User: What is the target, and where does the binder sit?

Reply: The target is a GrpB family protein from Xanthomonadaceae, possibly a single domain. The site includes a helix running through Leu176, Ala180 and Val187, a loop around Pro109, and a pocket lined by Ile64, Val143 and Phe146.

User: The binder has 78 residues, and these are the sequences.

Target: MQPGELGAESVEQFVRRYSRVRAPTLDLNLRSGCDPTWPQAFDDEKQRLLAALAGEDVAGVEHIGSTSIPQMASKDILDIVVAMREPAAIERAAATLAGLGYRAHGESPIDAGFSWHWRIGPDGGRSFVVHTCAADNPRFAEVRNFRDFLRAFPHERQRYVELKRELAAVPGQTWLEYSALKKILVVRITARANAWRAAGGGV

Starting binder: MSSEEFQILGAFAIFVVNYVLKENVSEDEAIDLTMEEYEDAQEGLSEKQKKEIKKNLKKAYKKVKKHYLDGGPGLDSF

A model of the two together, with the target as the first chain:
Amino acid sequence: MQPGELGAESVEQFVRRYSRVRAPTLDLNLRSGCDPTWPQAFDDEKQRLLAALAGEDVAGVEHIGSTSIPQMASKDILDIVVAMREPAAIERAAATLAGLGYRAHGESPIDAGFSWHWRIGPDGGRSFVVHTCAADNPRFAEVRNFRDFLRAFPHERQRYVELKRELAAVPGQTWLEYSALKKILVVRITARANAWRAAGGGV
Amino acid sequence: MSSEEFQILGAFAIFVVNYVLKENVSEDEAIDLTMEEYEDAQEGLSEKQKKEIKKNLKKAYKKVKKHYLDGGPGLDSF
Repeated sequence: MQPGELGAESVEQFVRRYSRVRAPTLDLNLRSGCDPTWPQAFDDEKQRLLAALAGEDVAGVEHIGSTSIPQMASKDILDIVVAMREPAAIERAAATLAGLGYRAHGESPIDAGFSWHWRIGPDGGRSFVVHTCAADNPRFAEVRNFRDFLRAFPHERQRYVELKRELAAVPGQTWLEYSALKKILVVRITARANAWRAAGGGV
Repeated sequence: MSSEEFQILGAFAIFVVNYVLKENVSEDEAIDLTMEEYEDAQEGLSEKQKKEIKKNLKKAYKKVKKHYLDGGPGLDSF
């Protein structure tokens, strides 16, 4: 058995196999387009986060996820990762972020070592999700690799958008089914992004 | 457990939640249904590997269930 053959089904094969067994239940809107205000919204929130965390040893505050990638259609949800050099700072961050209007949702069940914090922006439509983690957590590098890879390769961006639309068009697709399938897609893209980085990409 | 494995188990744990809600089956049935899909995708698993994966899926399911019951944001960020 070759390395990677366990669970080696391509994301495209998995999506197509799963798609054939479901009937329509949800209308998933991926037509939001690119919002030119996303970079400024991140910059503003970054300044709020840095000010509130001024007493902590913060390794980085990074815009991640689809809203951090140009020409990427997505929901109006800004994902931000805050990497901290002291593990104890992660525990303190829940109270600090609560002061900024975030509700803490605890340890991520899908990203090891991430803690989730969520708030709705002033207009009630835009969401901010802050992920806190240790600076040496592998996921911190991986979420940046995913972003940087899709920033660097327009064809990979377009493929990701097309696969998301294919998933959303599955008859009988529920929100939960879409979420699970999309996560698997993201994992596979991240694996390519990690390989690209290891080979010297973006340097 | 690798970061990739953790994420994949989490994704399959979302399928477990979906089975419970959509199909109105017990949690044990939902886990078994989800294991069948995982095993179909992963030819060549030994019985020992299947038992370990199922154990880890149950753990992931408890965390995903708690996240949604606590009103957590969608797990499909990115």

How should I read your answers?

Reply: All structures and outcomes here are a model's predictions, plausible but untested. Each candidate is compared with the template, the best design so far. Mutated residues are the binder's, and their contact partners are the target's.

User: What about glutamine in place of Phe6, alanine in place of Gly44 and isoleucine in place of Val64? Phe6 lies against Pro109 through Ala112, Val64 touches Pro109, and Gly44 has no steady partner.

Reply: This candidate is expected to hurt. The new isoleucine adds Ile110, but glutamine holds nothing steadily, so losing the ring probably outweighs that gain.

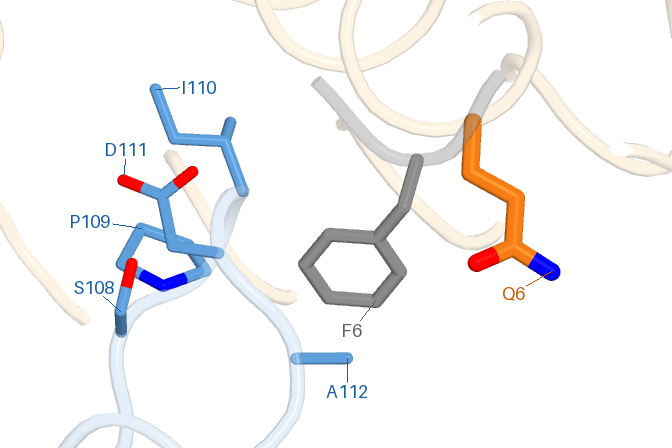
Glutamine in place of Phe6 near Pro109 and Ile110, with old side chains gray, new ones orange and target residues blue. Each close-up shows one of several predicted models, with close polar atoms joined by dashes; only those that persist from model to model count as bonds in the text.

User: And phenylalanine in place of Tyr68, which touches Leu176, with arginine in place of Phe78, which fills the pocket?

Reply: The pair is expected to hurt. Leu176 stays covered. Arginine pairs with Asp111 but gives up the pocket packing and approaches Arg139 and Lys183, which likely repel it.

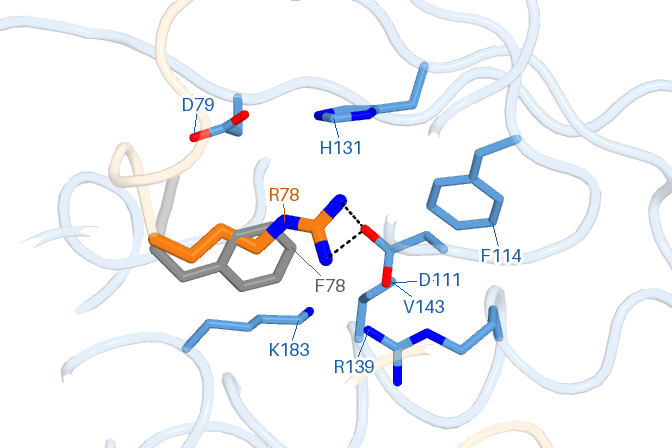
Arginine in place of Phe78, with Asp111, Arg139 and Lys183.

User: Suppose we put glutamate in place of both Gln7 and Gly10, and tyrosine in place of Pro73. Gln7 hydrogen-bonds to Arg139 and Lys183, Gly10 grazes Pro109 and Ile110, and Pro73 meets His105, Trp116 and Trp118.

Reply: That is expected to hurt badly. The binder shifts, with tyrosine moving to Trp175. Glutamate 7 loses the hydrogen bonds and nears Glu142, possibly an unfavorable meeting of like charges.

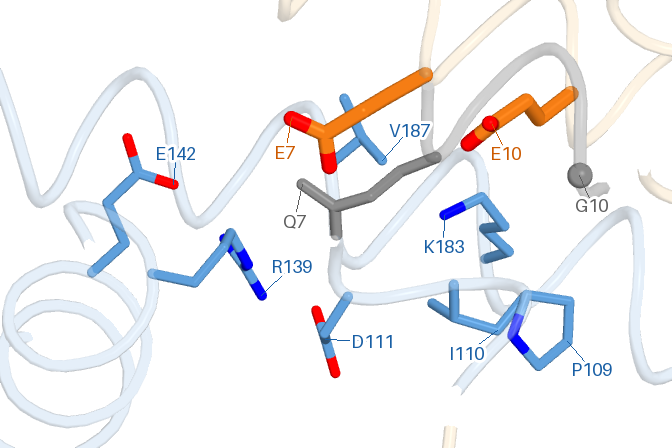
Glutamate in place of Gln7 and Gly10, near Pro109, Arg139 and Glu142.

User: How about glycine in place of Ala11, alanine in place of Glu37 and leucine in place of Gly71? Ala11 nestles against Ala180, Lys183 and Ile184, Glu37 pairs with Arg22, and Gly71 brushes His105.

Reply: Together they are expected to hurt severely. The model cannot place the binder reliably, so contacts offer no explanation, though glycine generally weakens helices.

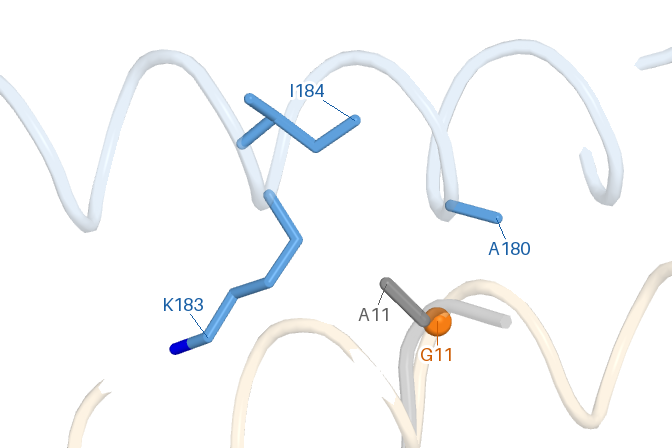
Glycine in place of Ala11, with Ala180, Lys183 and Ile184.

User: Take arginine in place of Glu4, which touches Val187 and pairs with Arg188, and asparagine in place of Gln7, the partner of Arg139 and Lys183.

Reply: They are expected to hurt greatly, and no dependable binding arrangement emerges. Reversing a charge beside Arg188 and shortening a hydrogen-bonding side chain could both contribute.

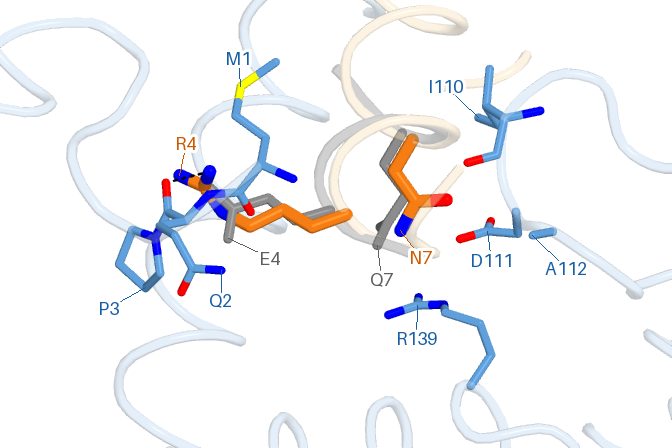
Asparagine in place of Gln7 and arginine in place of Glu4, with Asp111 and Arg139.

User: What of lysine in place of Ser3, methionine in place of Phe15 and tyrosine in place of His67? Ser3 hydrogen-bonds to Glu142, Phe15 covers Ala180 and Leu181, and His67 touches Pro109 and Trp116.

Reply: The set is expected to hurt a lot. Lysine pairs with Glu142 and tyrosine adds His105, but methionine loses Leu181. The binder also shifts, pulling its Phe6 off Pro109 through Asp111, which may be the larger cost.

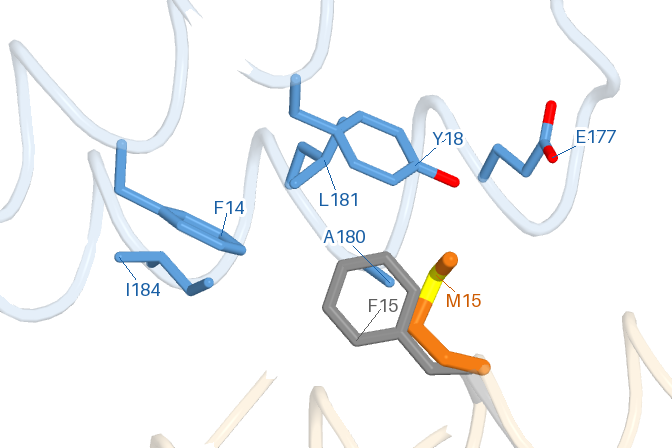
Methionine in place of Phe15, near Ala180 and Leu181.

User: Consider valine in place of Gly74, which skims Trp116, and arginine in place of Asp76, which pairs with Lys75 and contacts Ser179 and Lys182.

Reply: This combination is expected to hurt. Valine settles on Trp116, but the binder's Leu75 leaves it, and the salt bridge disappears. An acid probably suits those lysines better.

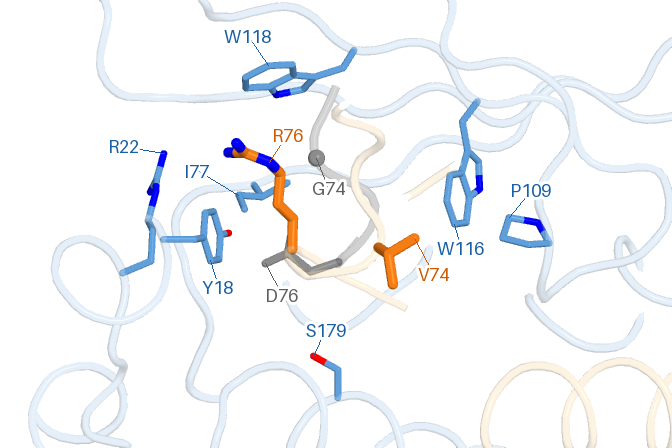
Arginine in place of Asp76 and valine in place of Gly74, with Ile77, Trp116 and Ser179.

User: And leucine in place of Ile14, histidine in place of Lys22 and phenylalanine in place of Leu75? Ile14 touches Leu176 and Ala180, Lys22 meets Thr174 and Glu177, and Leu75 contacts Pro109, Ile110 and Trp116.

Reply: These are expected to make little difference, so the template stays. Phenylalanine keeps the same partners, leucine trades Leu176 for Ser179, and histidine loses the Glu177 salt bridge. Largely preserved nonpolar packing may explain the tie.

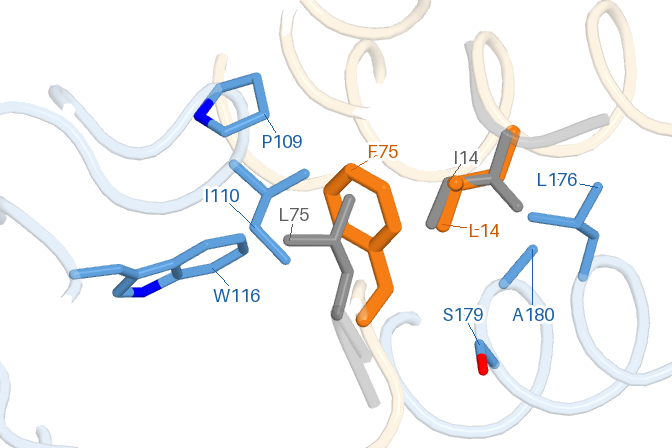
Phenylalanine in place of Leu75 and leucine in place of Ile14, near Pro109, Trp116 and Ala180.

User: What happens with threonine in place of Ser3, lysine in place of Phe6 and leucine in place of Phe15? The originals contact Glu142, the Pro109 loop, and Ala180 with Leu181, respectively.

Reply: They are expected to hurt. Threonine trades its predecessor's hydrogen bond for contact with Arg139, lysine finds no stable partner, and leucine misses Leu181. Removing both rings plausibly leaves too little packing.

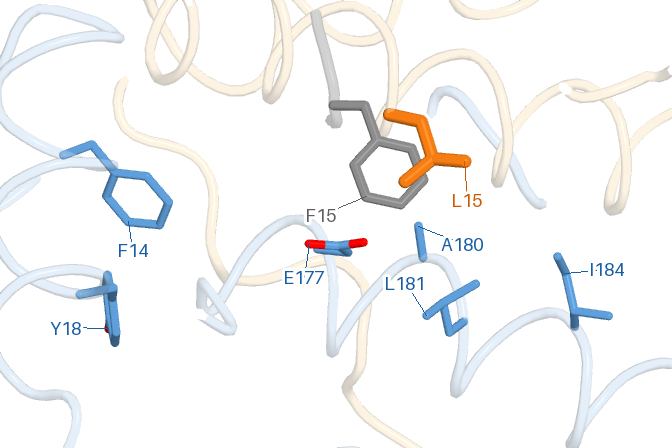
Leucine in place of Phe15, with Glu177, Ala180 and Leu181.

User: Try glutamate in place of Gln7, valine in place of Ile14 and serine in place of Phe78. The originals hold Arg139 and Lys183, Leu176 and Ala180, and the pocket.

Reply: Those mutations are expected to hurt heavily. The binder sits differently, with glutamate by Ala112, valine by Ile110 and Lys183, and serine by Ser74 and Lys75. Serine is probably too small and polar to anchor the tail in the pocket.

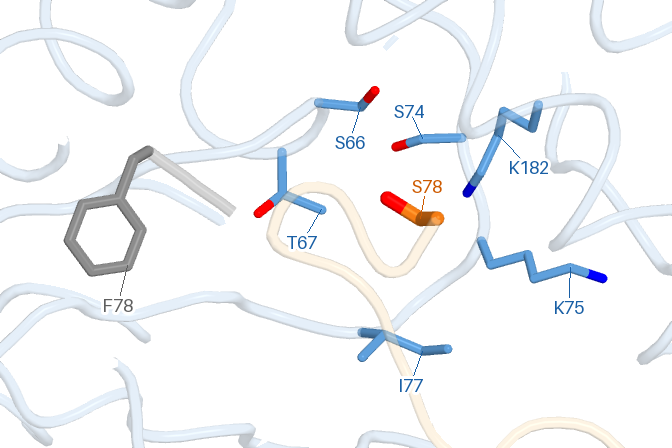
Serine in place of Phe78 near Ser74 and Lys75, with the old binder overlaid on the new pose.

User: How about glutamine in place of Phe12, which rests on Ile184, and lysine in place of Ser77, which grazes Asp79, Trp116 and Lys182?

Reply: This is expected to hurt substantially. The binder shifts, glutamine lacks a steady contact, and lysine only brushes Ile77. Those small contact losses leave the size of the drop unexplained.

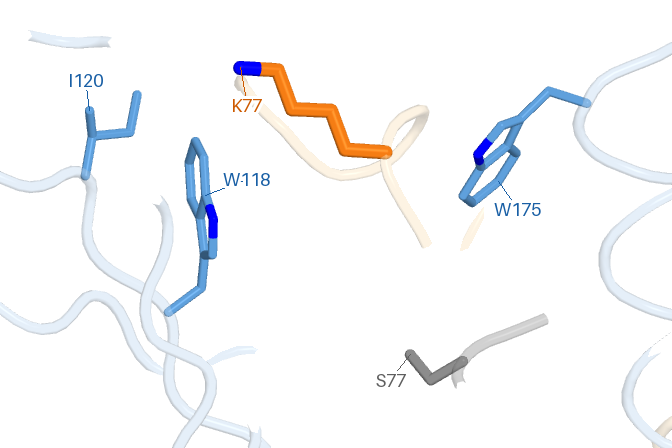
Lysine in place of Ser77, with Trp118, Ile120 and Trp175, and the old binder overlaid on the new pose.

User: And aspartate in place of Ser3, methionine in place of Phe12 and alanine in place of Gly44? Ser3 bonds to Glu142, Phe12 touches Ile184, and Gly44 has no regular contact.

Reply: The three are expected to hurt sharply. Aspartate touches Arg139 but lies near Glu142, suggesting repulsion. Neither other newcomer holds the target, and the binder's Pro73 loses His105 and Trp116.

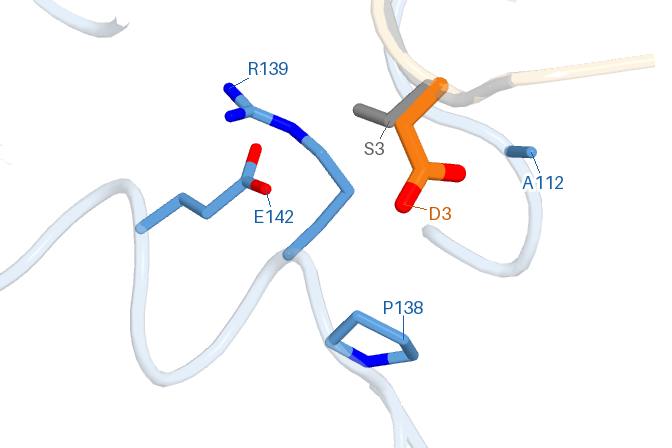
Aspartate in place of Ser3, near Arg139 and Glu142.

User: What about leucine in place of Ile8, methionine in place of Phe12 and isoleucine in place of Ala41? Ile8 touches Ile184 and Val187, Phe12 touches Ile184, and Ala41 skims Arg17.

Reply: This candidate is expected to help, and it becomes the template. Leucine keeps only Val187 and methionine has no steady partner, but isoleucine reaches the target's Phe14. The binder's Leu75 and Asp76 also engage Trp175. These new contacts may outweigh the losses, though no single mutation can take credit.

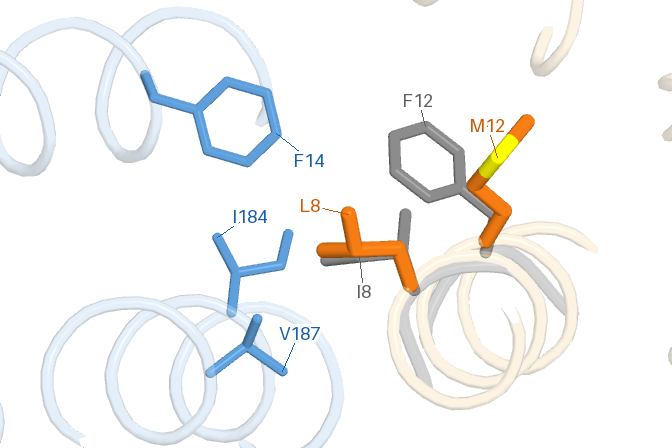
Leucine in place of Ile8 and methionine in place of Phe12, with Phe14, Ile184 and Val187.

User: From there, take methionine in place of both Phe6 and Leu75, and phenylalanine in place of His67. Phe6 covers the Pro109 loop, Leu75 now touches Ile110, Trp116 and Trp175, and His67 meets Pro109 and Trp116.

Reply: That is expected to hurt considerably. Phenylalanine adds contacts around His105, but methionine 6 merely grazes Ala112, and methionine 75 sits on Trp175 and Leu176. A weaker hold on the Pro109 loop is a likely cause.

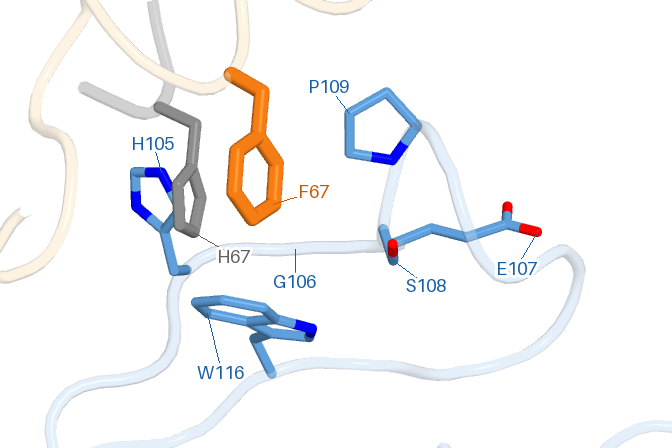
Phenylalanine in place of His67, with His105, Pro109 and Trp116.

User: What of alanine in place of Phe15, histidine in place of Asn18 and aspartate in place of Gly71? Phe15 covers Ala180 and Leu181, Asn18 hydrogen-bonds to Thr174 beside Leu176 and Glu177, and Gly71 brushes His105 and Trp118.

Reply: These are expected to hurt severely, leaving the binder's placement uncertain. Alanine cannot span what the ring did, but blame cannot be assigned.

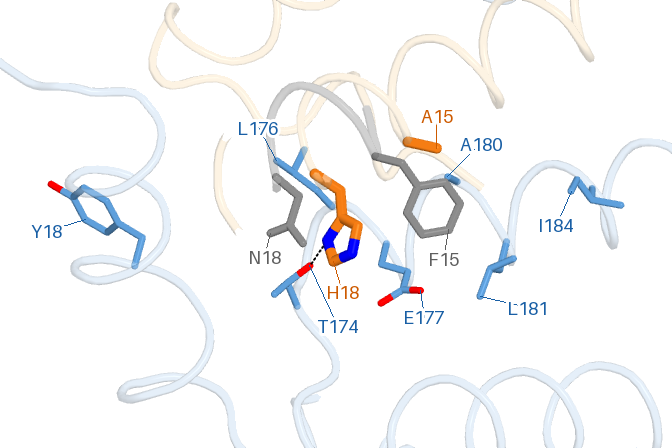
Histidine in place of Asn18 and alanine in place of Phe15, near Thr174, Ala180 and Leu181.

User: And histidine in place of Phe6, arginine in place of Tyr68 and tyrosine in place of Gly74? Phe6 spans Pro109 through Ala112, Tyr68 touches Trp175 and Leu176, and Gly74 skims Ile110 and Trp116.

Reply: The combination is expected to hurt badly. Histidine hydrogen-bonds to the Ile110 backbone but loses Pro109 and Asp111. Tyrosine reaches Trp175, while arginine holds nothing. Polar replacements seem ill suited to these nonpolar surfaces.

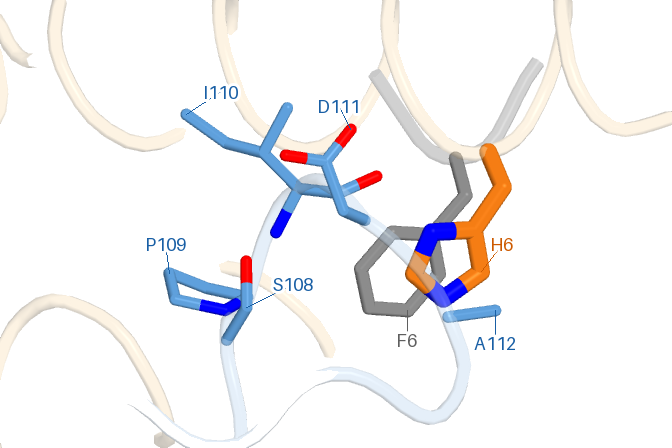
Histidine in place of Phe6, with Pro109, Ile110 and Ala112.

User: Consider methionine in place of Ile14, which touches Leu176 and Ala180, and alanine in place of Thr34, which has no steady partner.

Reply: The pair is expected to help and becomes the template. Methionine keeps both contacts and adds Ser179, while the binder's Met12 reaches Ile184. The longer, flexible chain may fit this helix better, although alanine, still without a partner, could contribute indirectly.

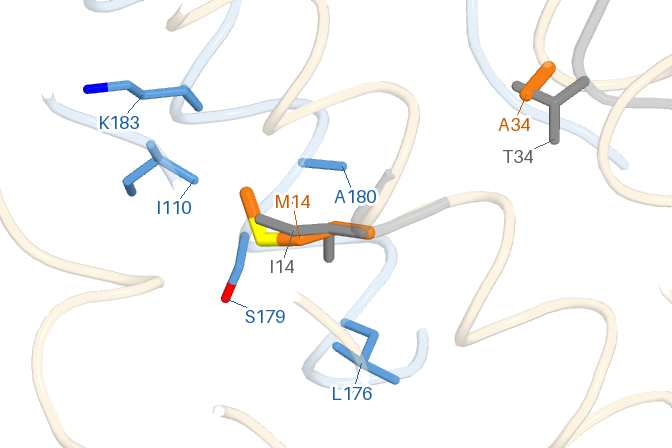
Methionine in place of Ile14 and alanine in place of Thr34, with Leu176, Ser179 and Ala180.

User: How about glutamine in place of Glu4, which touches Val187, and methionine in place of Phe78, the pocket residue?

Reply: Those are expected to hurt, so the template stands. Glutamine keeps Val187. Methionine retains most pocket contacts but misses Ile64, suggesting that a ring fills the space better.

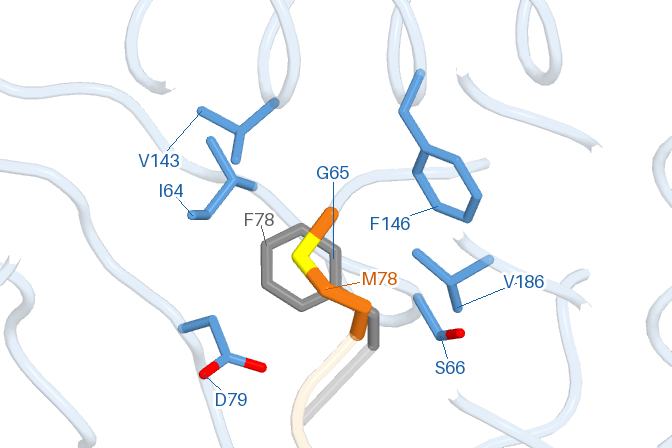
Methionine in place of Phe78, with Ile64, Val143 and Phe146.

User: Which design comes out best?

Reply: The one carrying leucine in place of Ile8, methionine in place of Phe12 and Ile14, alanine in place of Thr34 and isoleucine in place of Ala41. It is predicted to be far better than the start, with a confidently modelled interface.

Final binder: MSSEEFQLLGAMAMFVVNYVLKENVSEDEAIDLAMEEYEDIQEGLSEKQKKEIKKNLKKAYKKVKKHYLDGGPGLDSF

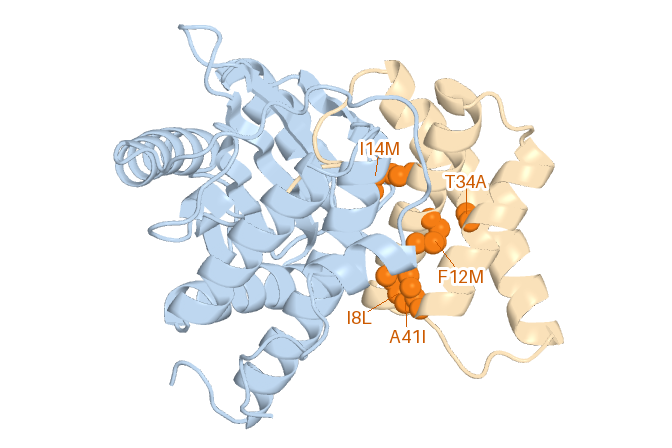
The final complex, with the target pale blue, the binder pale orange and changed side chains as orange spheres.

User: So what does this target want from a binder?

Reply: The predictions favor phenylalanine at binder positions 6, 15 and 78, against the Pro109 loop, the Ala180 helix and the pocket. They favor nonpolar side chains at 8, 11, 12, 14, 41 and 75, with an aromatic at 68. Polar support comes from the binder's Ser3 with Glu142, Gln7 with Lys183, Asn18 with Thr174, and Asp76 with Lys75 and Trp175.

Since mutations came in groups, individual preferences remain inferences. The predictions argue against replacing those three phenylalanines, putting acids near the target's Glu142, or adding positive charge at binder positions 76 to 78.